Engineer: The target is an ArsR family DNA-binding transcriptional regulator from Bacteroidota: MDVFQAIADPTRRQIISLLANASLPVNAVAHNFDMTRPAISKHLRILTKCGLVTIRKEGRERYCTVVLSQLAAIGHWVIQYQHFWTDVPDPAAYRRPTYKRRKDDQ

The starting antibody Fv, numbered sequentially along each chain, is: VH: QITLKESGPTLVKPTQTLTLTCTFSGFSLSDDGVVASWIRQPPGKALEWLASIYESGDKYNNPSLKSRLTVTKDTSKNQVVLTMTNMDPVDTATYYCARFQYNDDGDYDETVWGQGTLVTVSS VL: DIQMTQSPSSLSTSVGDRVTITCRASQGVSDFLAWYQQKPGKAPKLLIYAASKLASGVASRFSGSGSGTDFTFTISSLQPEDVATYFCQQLLSYPLTFGQGTKLEIK

The two are predicted to dock like this:
């Protein structure tokens, strides 16, 4: 699966946005979604196989880091057609996903 | 050989708190990919997921039951405990514990259920 | 919440017949779908996981197919011991949800 296919899924785009803010443990990524951990892990595996995410063990945790340079091919492709979108919304108005607290009870 | 056994009261009065214990044999609650779940089935009706707890201790409760549910685990005893407050006659059901196993591919390729315990809520 | 709608609710057919049960999700669940068999007074037994994969020790007459929202469970040749209620379950997102069940009987 190439980078274009990998980002076609909205969940994977949200994961990338989340990790652009900080490297996070897999469990912390999962807490930002209403999905099961195996479902999020499958998305992370897809992102890892295409090189958009790396996972490294630090102590007991597996930390996810996005490799933003792997988005360059997408940027290069999009820029070819930039003149068709002279009024494209300001990217700064796009709100990044925020890190959610764990859902716990007492 | 993996086995699960639910234990606890079979008769509960309305407004009381139900506490059920699931005891696991043949595996550890700390094993990778293990998810312990509570699921109930009212007589003649569909199964309803109640709560899950992961090997990491992460837990998820059915939001339709909100703060009524507490799930905890005791790894040293290989037990998972469900507490459900403010019981009502509509909560009468067979309560199952189950072990869901997921693999590195993200597939739930093994699921083992306890035999279940019928809990009746009536005056 | 993802609703699982199962059909038919009941089915009566003959030994040797092909049985087909469908399950529809209100939202896409990819292949995170399981099929269970439940006999009276017993806990559910896993038959199919990941929409189409046969669980260990399960007879090859059972199969599943589908992805996304539409799923099919098939018994290629019904046997007397297959009398049971069959359920689908999605395992993509919380709350985990089950179909209402299909009661299978032999004529």
């Amino acid at each position: 699966m190439d980078v274009f296919q990998a980002i076609a899924d909205p969940t994977r785009r949200q994961i990338i946005s989340l990790l652009a803010n900080a490297s996070l443990p897999v469990n912390a990524v999962a807490h930002n979604f209403d999905m099961t951990r195996p479902a999020i892990s499958k998305h992370l595996r897809i992102l890892t196989k295409c090189g958009l995410v790396t996972i490294r063990k630090e102590g007991r945790e597996r930390y996810c880091t996005v490799v933003l340079s792997q988005l360059a091919a997408i940027g290069h492709w999009v820029i070819q057609y930039q003149h068709f979108w002279t009024d494209v919304p300001d990217p700064a108005a796009y709100r990044r996903p925020t890190y959610k607290r764990r859902k716990d009870d007492q | 050989q993996i086995t699960l056994k639910e234990s606890g009261p079979t008769l509960v009065k309305p407004t009381q708190t139900l506490t059920l214990t699931c005891t696991f044999s043949g595996f550890s609650l700390s094993d990778d990919g293990v998810v312990a779940s509570w699921i109930r089935q009212p007589p003649g009706k569909a199964l309803e997921w109640l709560a899950s707890i992961y090997e990491s201790g992460d837990k998820y409760n059915n939001p339709s039951l909100k703060s009524r549910l507490t799930v905890t685990k005791d790894t040293s005893k290989n037990q998972v405990v469900l507490t459900m407050t403010n019981m009502d006659p509509v909560d009468t059901a067979t309560y199952y514990c189950a072990r869901f196993q997921y693999n590195d591919d993200g597939d739930y390729d093994e699921t083992v259920w306890g035999q279940g315990t019928l809990v009746t809520v009536s005056s | 919440d993802i609703q699982m709608t199962q059909s038919p609710s009941s089915l009566s057919t003959s030994v040797g017949d092909r049985v087909t049960i469908t399950c529809r999700a209100s939202q896409g669940v990819s292949d995170f779908l399981a099929w269970y068999q439940q006999k009276p007074g017993k806990a559910p037994k896993l038959l199919i996981y990941a929409a189409s994969k046969l669980a260990s020790g399960v007879a090859s007459r059972f199969s599943g197919s589908g992805s996304g929202t539409d799923f099919t469970f098939t018994i290629s040749s019904l046997q007397p011991e297959d009398v049971a209620t069959y359920f689908c379950q999605q395992l993509l997102s919380y709350p985990l949800t089950f179909g209402q069940g299909t009661k299978l009987e032999i004529k």

Analyst: All structures and binding effects here are computed, and confirming them would take experiments.

Engineer: What happens with heavy Y54D and heavy D58E?

Analyst: This variant is predicted to bind more weakly, so the starting design remains the incumbent. Heavy Y54 lies against target R37 and hydrogen-bonds to its backbone, while aspartate makes no lasting contact. Heavy position 58 trades its salt bridge with that arginine for packing and a hydrogen bond at target H31. Loosening the hold on the arginine probably outweighs the gain.

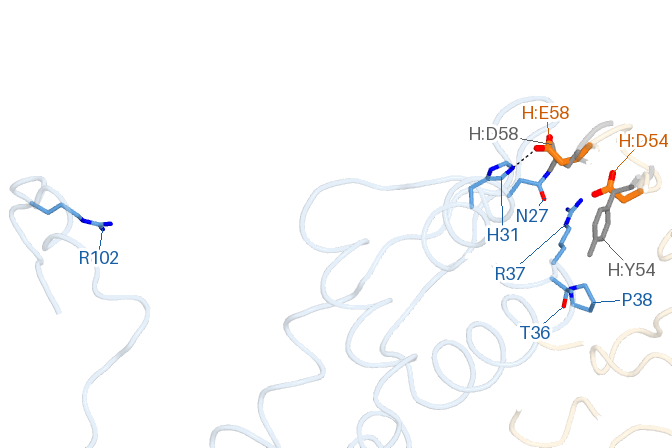
Heavy Y54D and D58E near target H31 and R37, with old side chains gray, new ones orange and target residues blue. Only one of the repeated predictions is pictured each time, with dashes for its possible hydrogen bonds; the text counts only contacts that most of the models share.

Engineer: How about heavy D58W with light L91T?

Analyst: Predicted binding is about the same, and the incumbent stays. The tryptophan gives up the salt bridge to target R37 and rests against target N27, A28 and H31. The pose shifts, bringing heavy S56 to target N27 and heavy Y60 to target H31, which may compensate. Light position 91 keeps its backbone hydrogen bond to target T36.

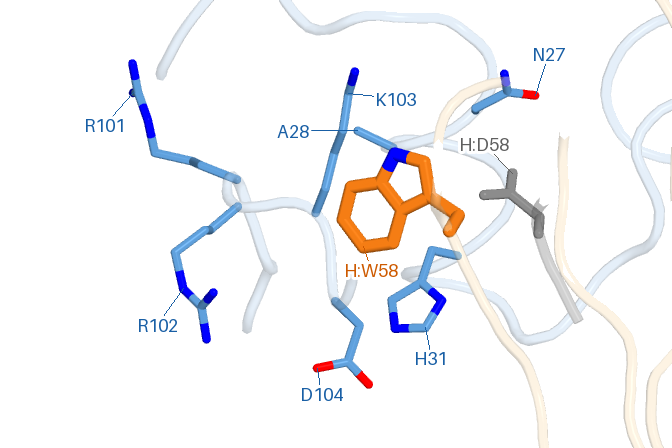
Heavy D58W beside target N27, A28 and H31.

Engineer: And heavy D58Y with light Y94L?

Analyst: That pair is computed to be strongly unfavorable and is dropped. In the incumbent, heavy D58 pairs with target R37, while light Y94 touches target M35 and T36 and bonds backbone to backbone with target D34. The variant cannot be placed reliably on the target, so its contacts offer no explanation.

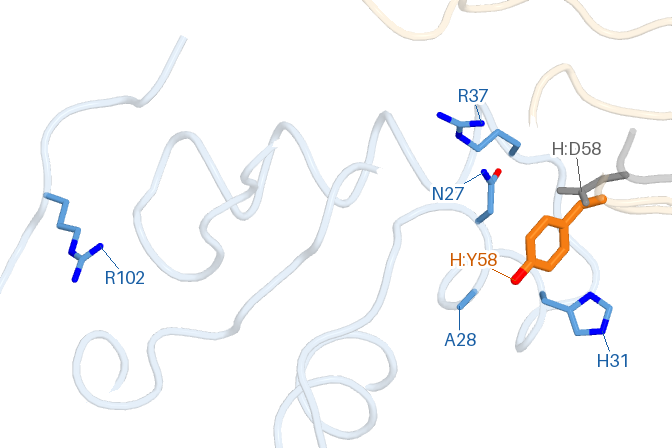
Heavy D58Y with target N27, H31 and R37.

Engineer: What do heavy Y54E and light Y94K do together?

Analyst: The variant is predicted to bind more weakly, and neither mutation is kept. Flexible, charged side chains replace the tyrosines that meet target R37 and target D34 through T36. Lost aromatic packing is a plausible cause, but the modelled pose is too uncertain to show the new contacts.

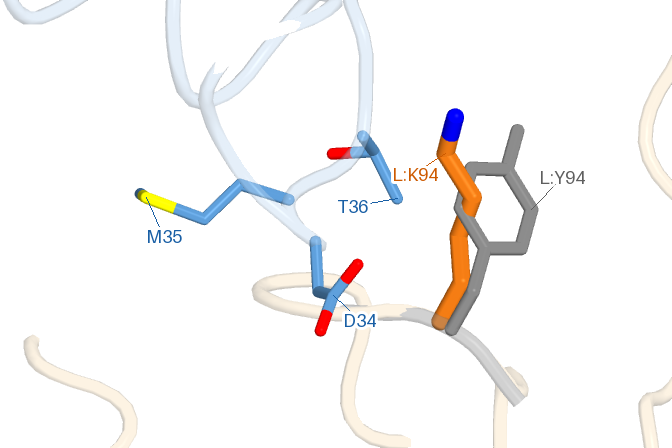
Light Y94K alongside target D34, M35 and T36.

Engineer: What about light F32D and light L92Y?

Analyst: This variant is predicted to bind much more tightly and becomes the incumbent. Light F32 lies against target P38, A39 and K42, whereas aspartate forms a salt bridge with the positively charged lysine. Light Y92 preserves leucine's packing with target M35 and backbone pairing with T36. It adds another backbone hydrogen bond to target T36, contact with A39 and a hydrogen bond to H43, as suits a longer side chain with a polar tip. Elsewhere, heavy D58 bonds to target N27 and heavy Y60 engages target H31. Either mutation, or both, could account for the gain.

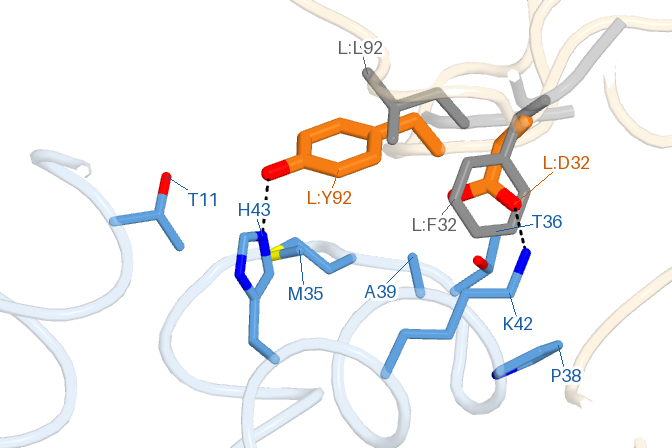
Light F32D and L92Y among target M35, T36, A39, K42 and H43.

Engineer: How does light Y94F with light L96G compare?

Analyst: It is computed to be highly unfavorable, leaving the incumbent in place. Light Y94 lies along target D34, M35 and T36, and light L96 only grazes target T36. No dependable pose emerges for the variant. The missing hydroxyl might matter, or glycine might loosen the loop, but both ideas are conjecture.

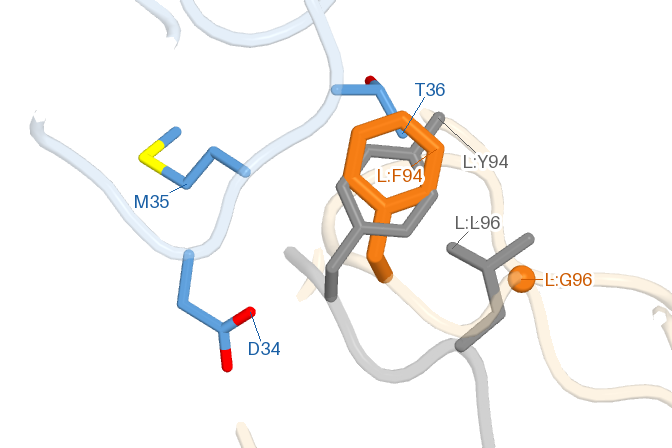
Light Y94F and L96G near target D34, M35 and T36.

Engineer: Suppose the mutations are heavy D105S and light Y92L.

Analyst: The variant is predicted to bind far more weakly and is set aside. Leucine retains the packing with target M35 and backbone pairing with T36, but loses the extra T36 bond and the contacts with target A39 and H43. Heavy position 105 goes from brushing target K42 and R45 to bonding R45 through its own backbone, apparently too little to compensate.

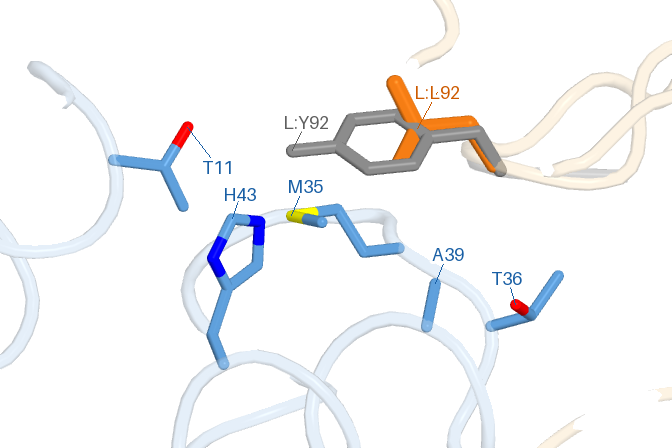
Light Y92L with target M35, T36, A39 and H43.

Engineer: And light Y92L paired with heavy D32S?

Analyst: This too is computed to be strongly unfavorable, so the incumbent holds. Leucine sheds the same contacts, and the backbone of heavy G106 loses a hydrogen bond to target K42. Heavy position 32 has no stable target contact before or after. That points toward the loss of light Y92, although an indirect effect of the heavy mutation remains possible.

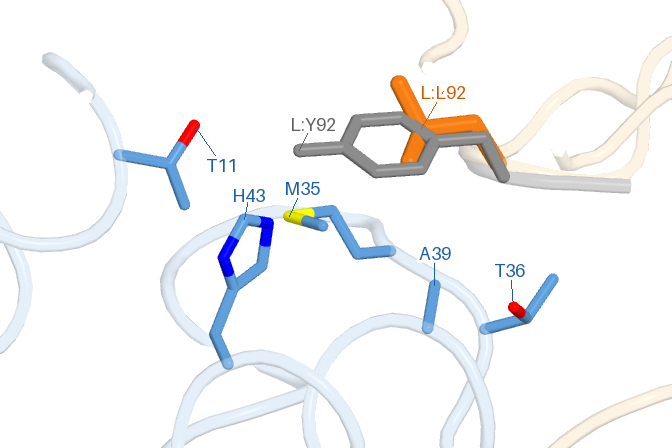
Light Y92L beside target T11, M35, A39 and H43.

Engineer: What comes of heavy Y60M and heavy Y102L?

Analyst: Together they are computed to be unfavorable and are not retained. Heavy Y60 packs against and hydrogen-bonds to target H31, while methionine settles against target D34. Heavy L102 keeps contact with target P38 and adds R37, and light D32 gains some packing. However, heavy Y54 and S56 lose their hydrogen bonds to target R37, as does heavy D58 to target N27. The added packing seems a poor substitute for these polar contacts.

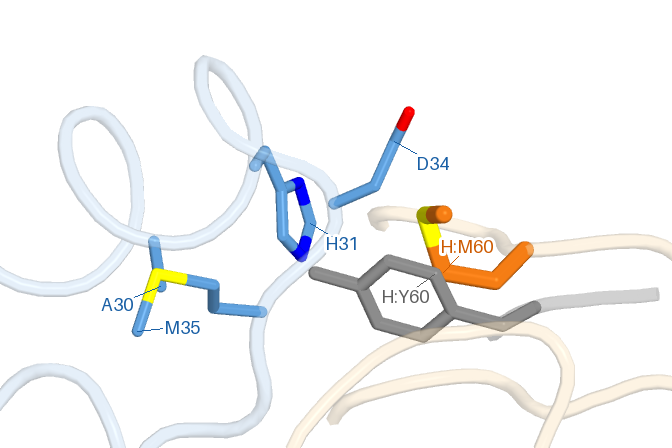
Heavy Y60M near target H31 and D34.

Engineer: How do heavy Y102V and light D31Q fare?

Analyst: The variant is predicted to bind more weakly, and the incumbent stands. Valine still meets target P38, and light D32 picks up target A39, but neutral light Q31 loses aspartate's salt bridge to target K42 without finding another partner. The lost charge may be responsible, though its effect cannot be separated from that of the smaller heavy side chain.

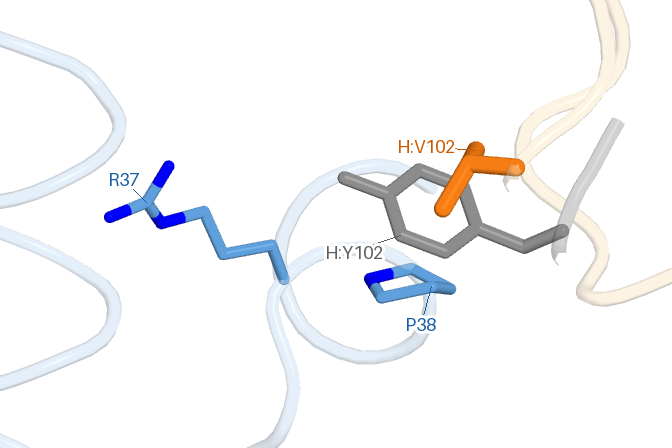
Heavy Y102V next to target R37 and P38.

Engineer: What about heavy G106D with heavy Y108F?

Analyst: The pair is computed to be favorable, and both mutations enter the incumbent. Glycine offers only a backbone hydrogen bond to target K42. Aspartate keeps it, fits against target P38, S41 and K42, and forms a salt bridge with target R45, so it plausibly fills unused space on this basic helix. Heavy F108 touches target T36 as well as the P38 that tyrosine reaches. Heavy D58 loses its bond to target N27. How the benefit divides between the mutations is unresolved.

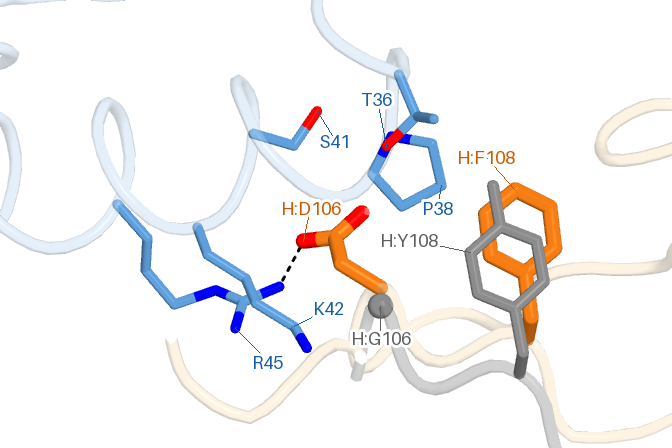
Heavy G106D and Y108F with target T36, P38, S41, K42 and R45.

Engineer: And heavy Y102F with light D32N?

Analyst: Computed binding is essentially unchanged, so neither is adopted. Phenylalanine keeps the contact with target P38 and adds R37, while asparagine turns the salt bridge to target K42 into a hydrogen bond. Heavy D58 regains target N27 as heavy S56 loses its bond to target R37. In this combination, a neutral polar residue seems adequate at light position 32.

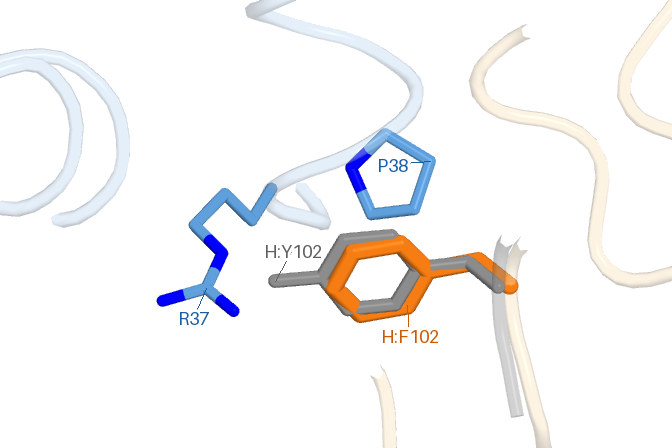
Heavy Y102F beside target R37 and P38.

Engineer: What is the effect of heavy Y54H and heavy D106Y?

Analyst: This variant is predicted to bind more weakly and is discarded. Histidine only skims target R37, without tyrosine's packing or its bond to the arginine's backbone, and heavy S56 also loses its bond there. Heavy Y106 preserves aspartate's packing and backbone bond but cannot form the salt bridge to target R45. Losses at either arginine could contribute.

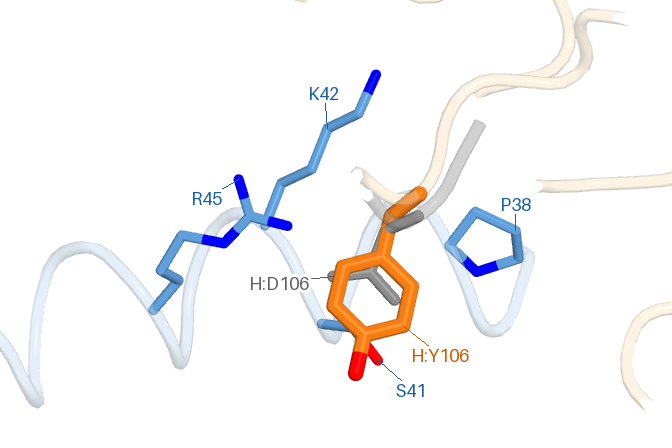
Heavy D106Y among target P38, S41, K42 and R45.

Engineer: How about heavy Y60H and light Y92L?

Analyst: They are computed to be unfavorable, so the incumbent continues. Histidine scarcely reaches target H31, where tyrosine packs and hydrogen-bonds, and leucine again gives up target A39 and H43. Both replacements may simply be too short.

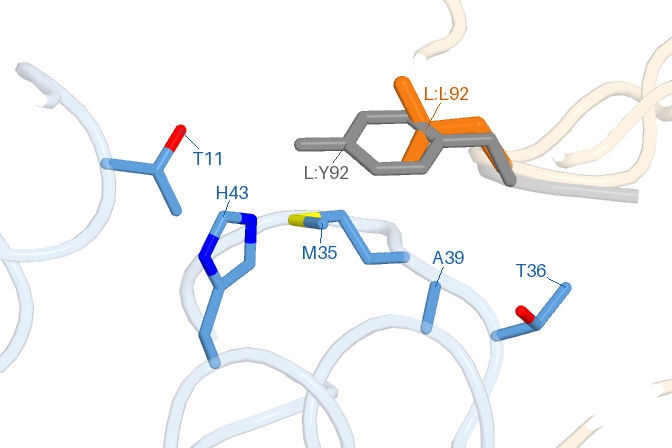
Light Y92L near target M35, A39 and H43.

Engineer: What happens with heavy D105Q and heavy D106Q?

Analyst: The variant is predicted to bind about as tightly as the incumbent, which is retained. Heavy Q106 keeps the packing against target P38, S41 and K42 and the backbone bond, but loses the salt bridge to target R45. Heavy position 105, previously marginal, now bonds to that arginine through its own backbone. Either this compensates, or occupying the space matters more than carrying a charge.

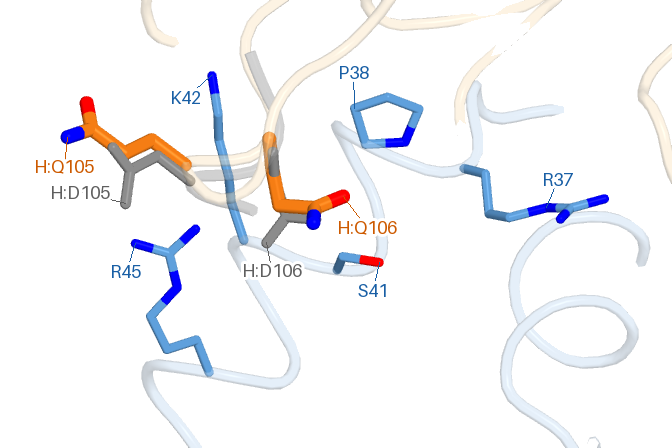
Heavy D105Q and D106Q alongside target P38, S41, K42 and R45.

Engineer: And heavy F108Y with light Y92L?

Analyst: Restoring these starting residues is computed to be unfavorable, and neither mutation is kept. Heavy Y108 holds on to target P38 but loses T36, while light L92 lacks the contacts with target A39 and H43. Every variant containing light Y92L is predicted to bind more weakly, whatever the accompanying mutation, which suggests that this tyrosine matters.

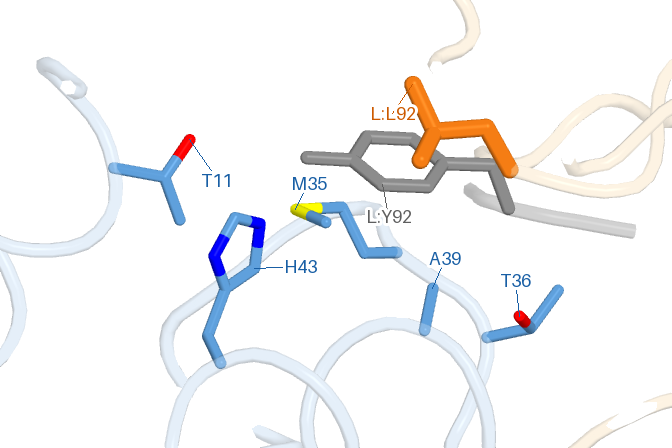
Light Y92L among target T11, M35, T36, A39 and H43.

Engineer: Which design comes out best overall?

Analyst: The incumbent carrying light F32D, light L92Y, heavy G106D and heavy Y108F. It is predicted to bind much more tightly than the start, with a confidently modelled interface. Its sequence is: VH: QITLKESGPTLVKPTQTLTLTCTFSGFSLSDDGVVASWIRQPPGKALEWLASIYESGDKYNNPSLKSRLTVTKDTSKNQVVLTMTNMDPVDTATYYCARFQYNDDDDFDETVWGQGTLVTVSS VL: DIQMTQSPSSLSTSVGDRVTITCRASQGVSDDLAWYQQKPGKAPKLLIYAASKLASGVASRFSGSGSGTDFTFTISSLQPEDVATYFCQQLYSYPLTFGQGTKLEIK

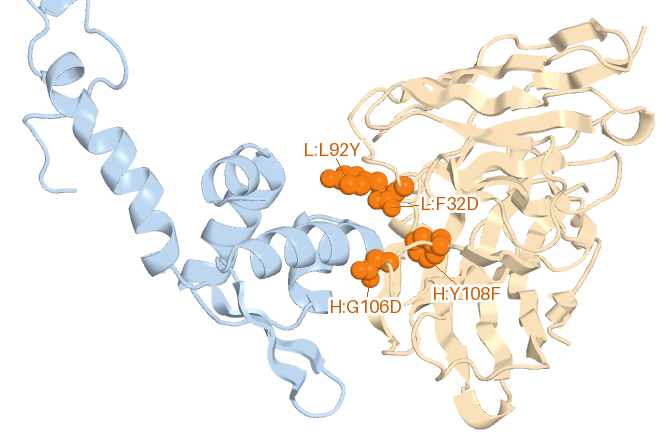
The final complex, with the target pale blue, the binder pale orange and side chains that differ from the start as orange spheres.

Engineer: What does this target want from a binder?

Analyst: The predictions favor acidic or polar partners for its basic residues, with aromatic packing alongside. Tyrosine at light position 92 has the most consistent support, spanning target M35, T36, A39 and H43, while light Y94 covers target D34 through T36. Heavy Y54, E55 and S56 hold target R37, heavy Y60 and D58 meet target H31, and aromatic rings at heavy positions 102 and 108 cover target P38.

Target K42 pairs with light D31, light D32 and heavy D107, and heavy D106 rests on the helix and reaches target R45. Asparagine at light 32 and glutamine at heavy 106 appear tolerated, so not every charge seems essential.

The predictions argue against leucine at light 92, replacing heavy Y54, heavy Y60 or light Y94, putting aliphatic residues at heavy 102, and neutralizing light D31. Because the mutations all come in pairs, each of these preferences remains an inference.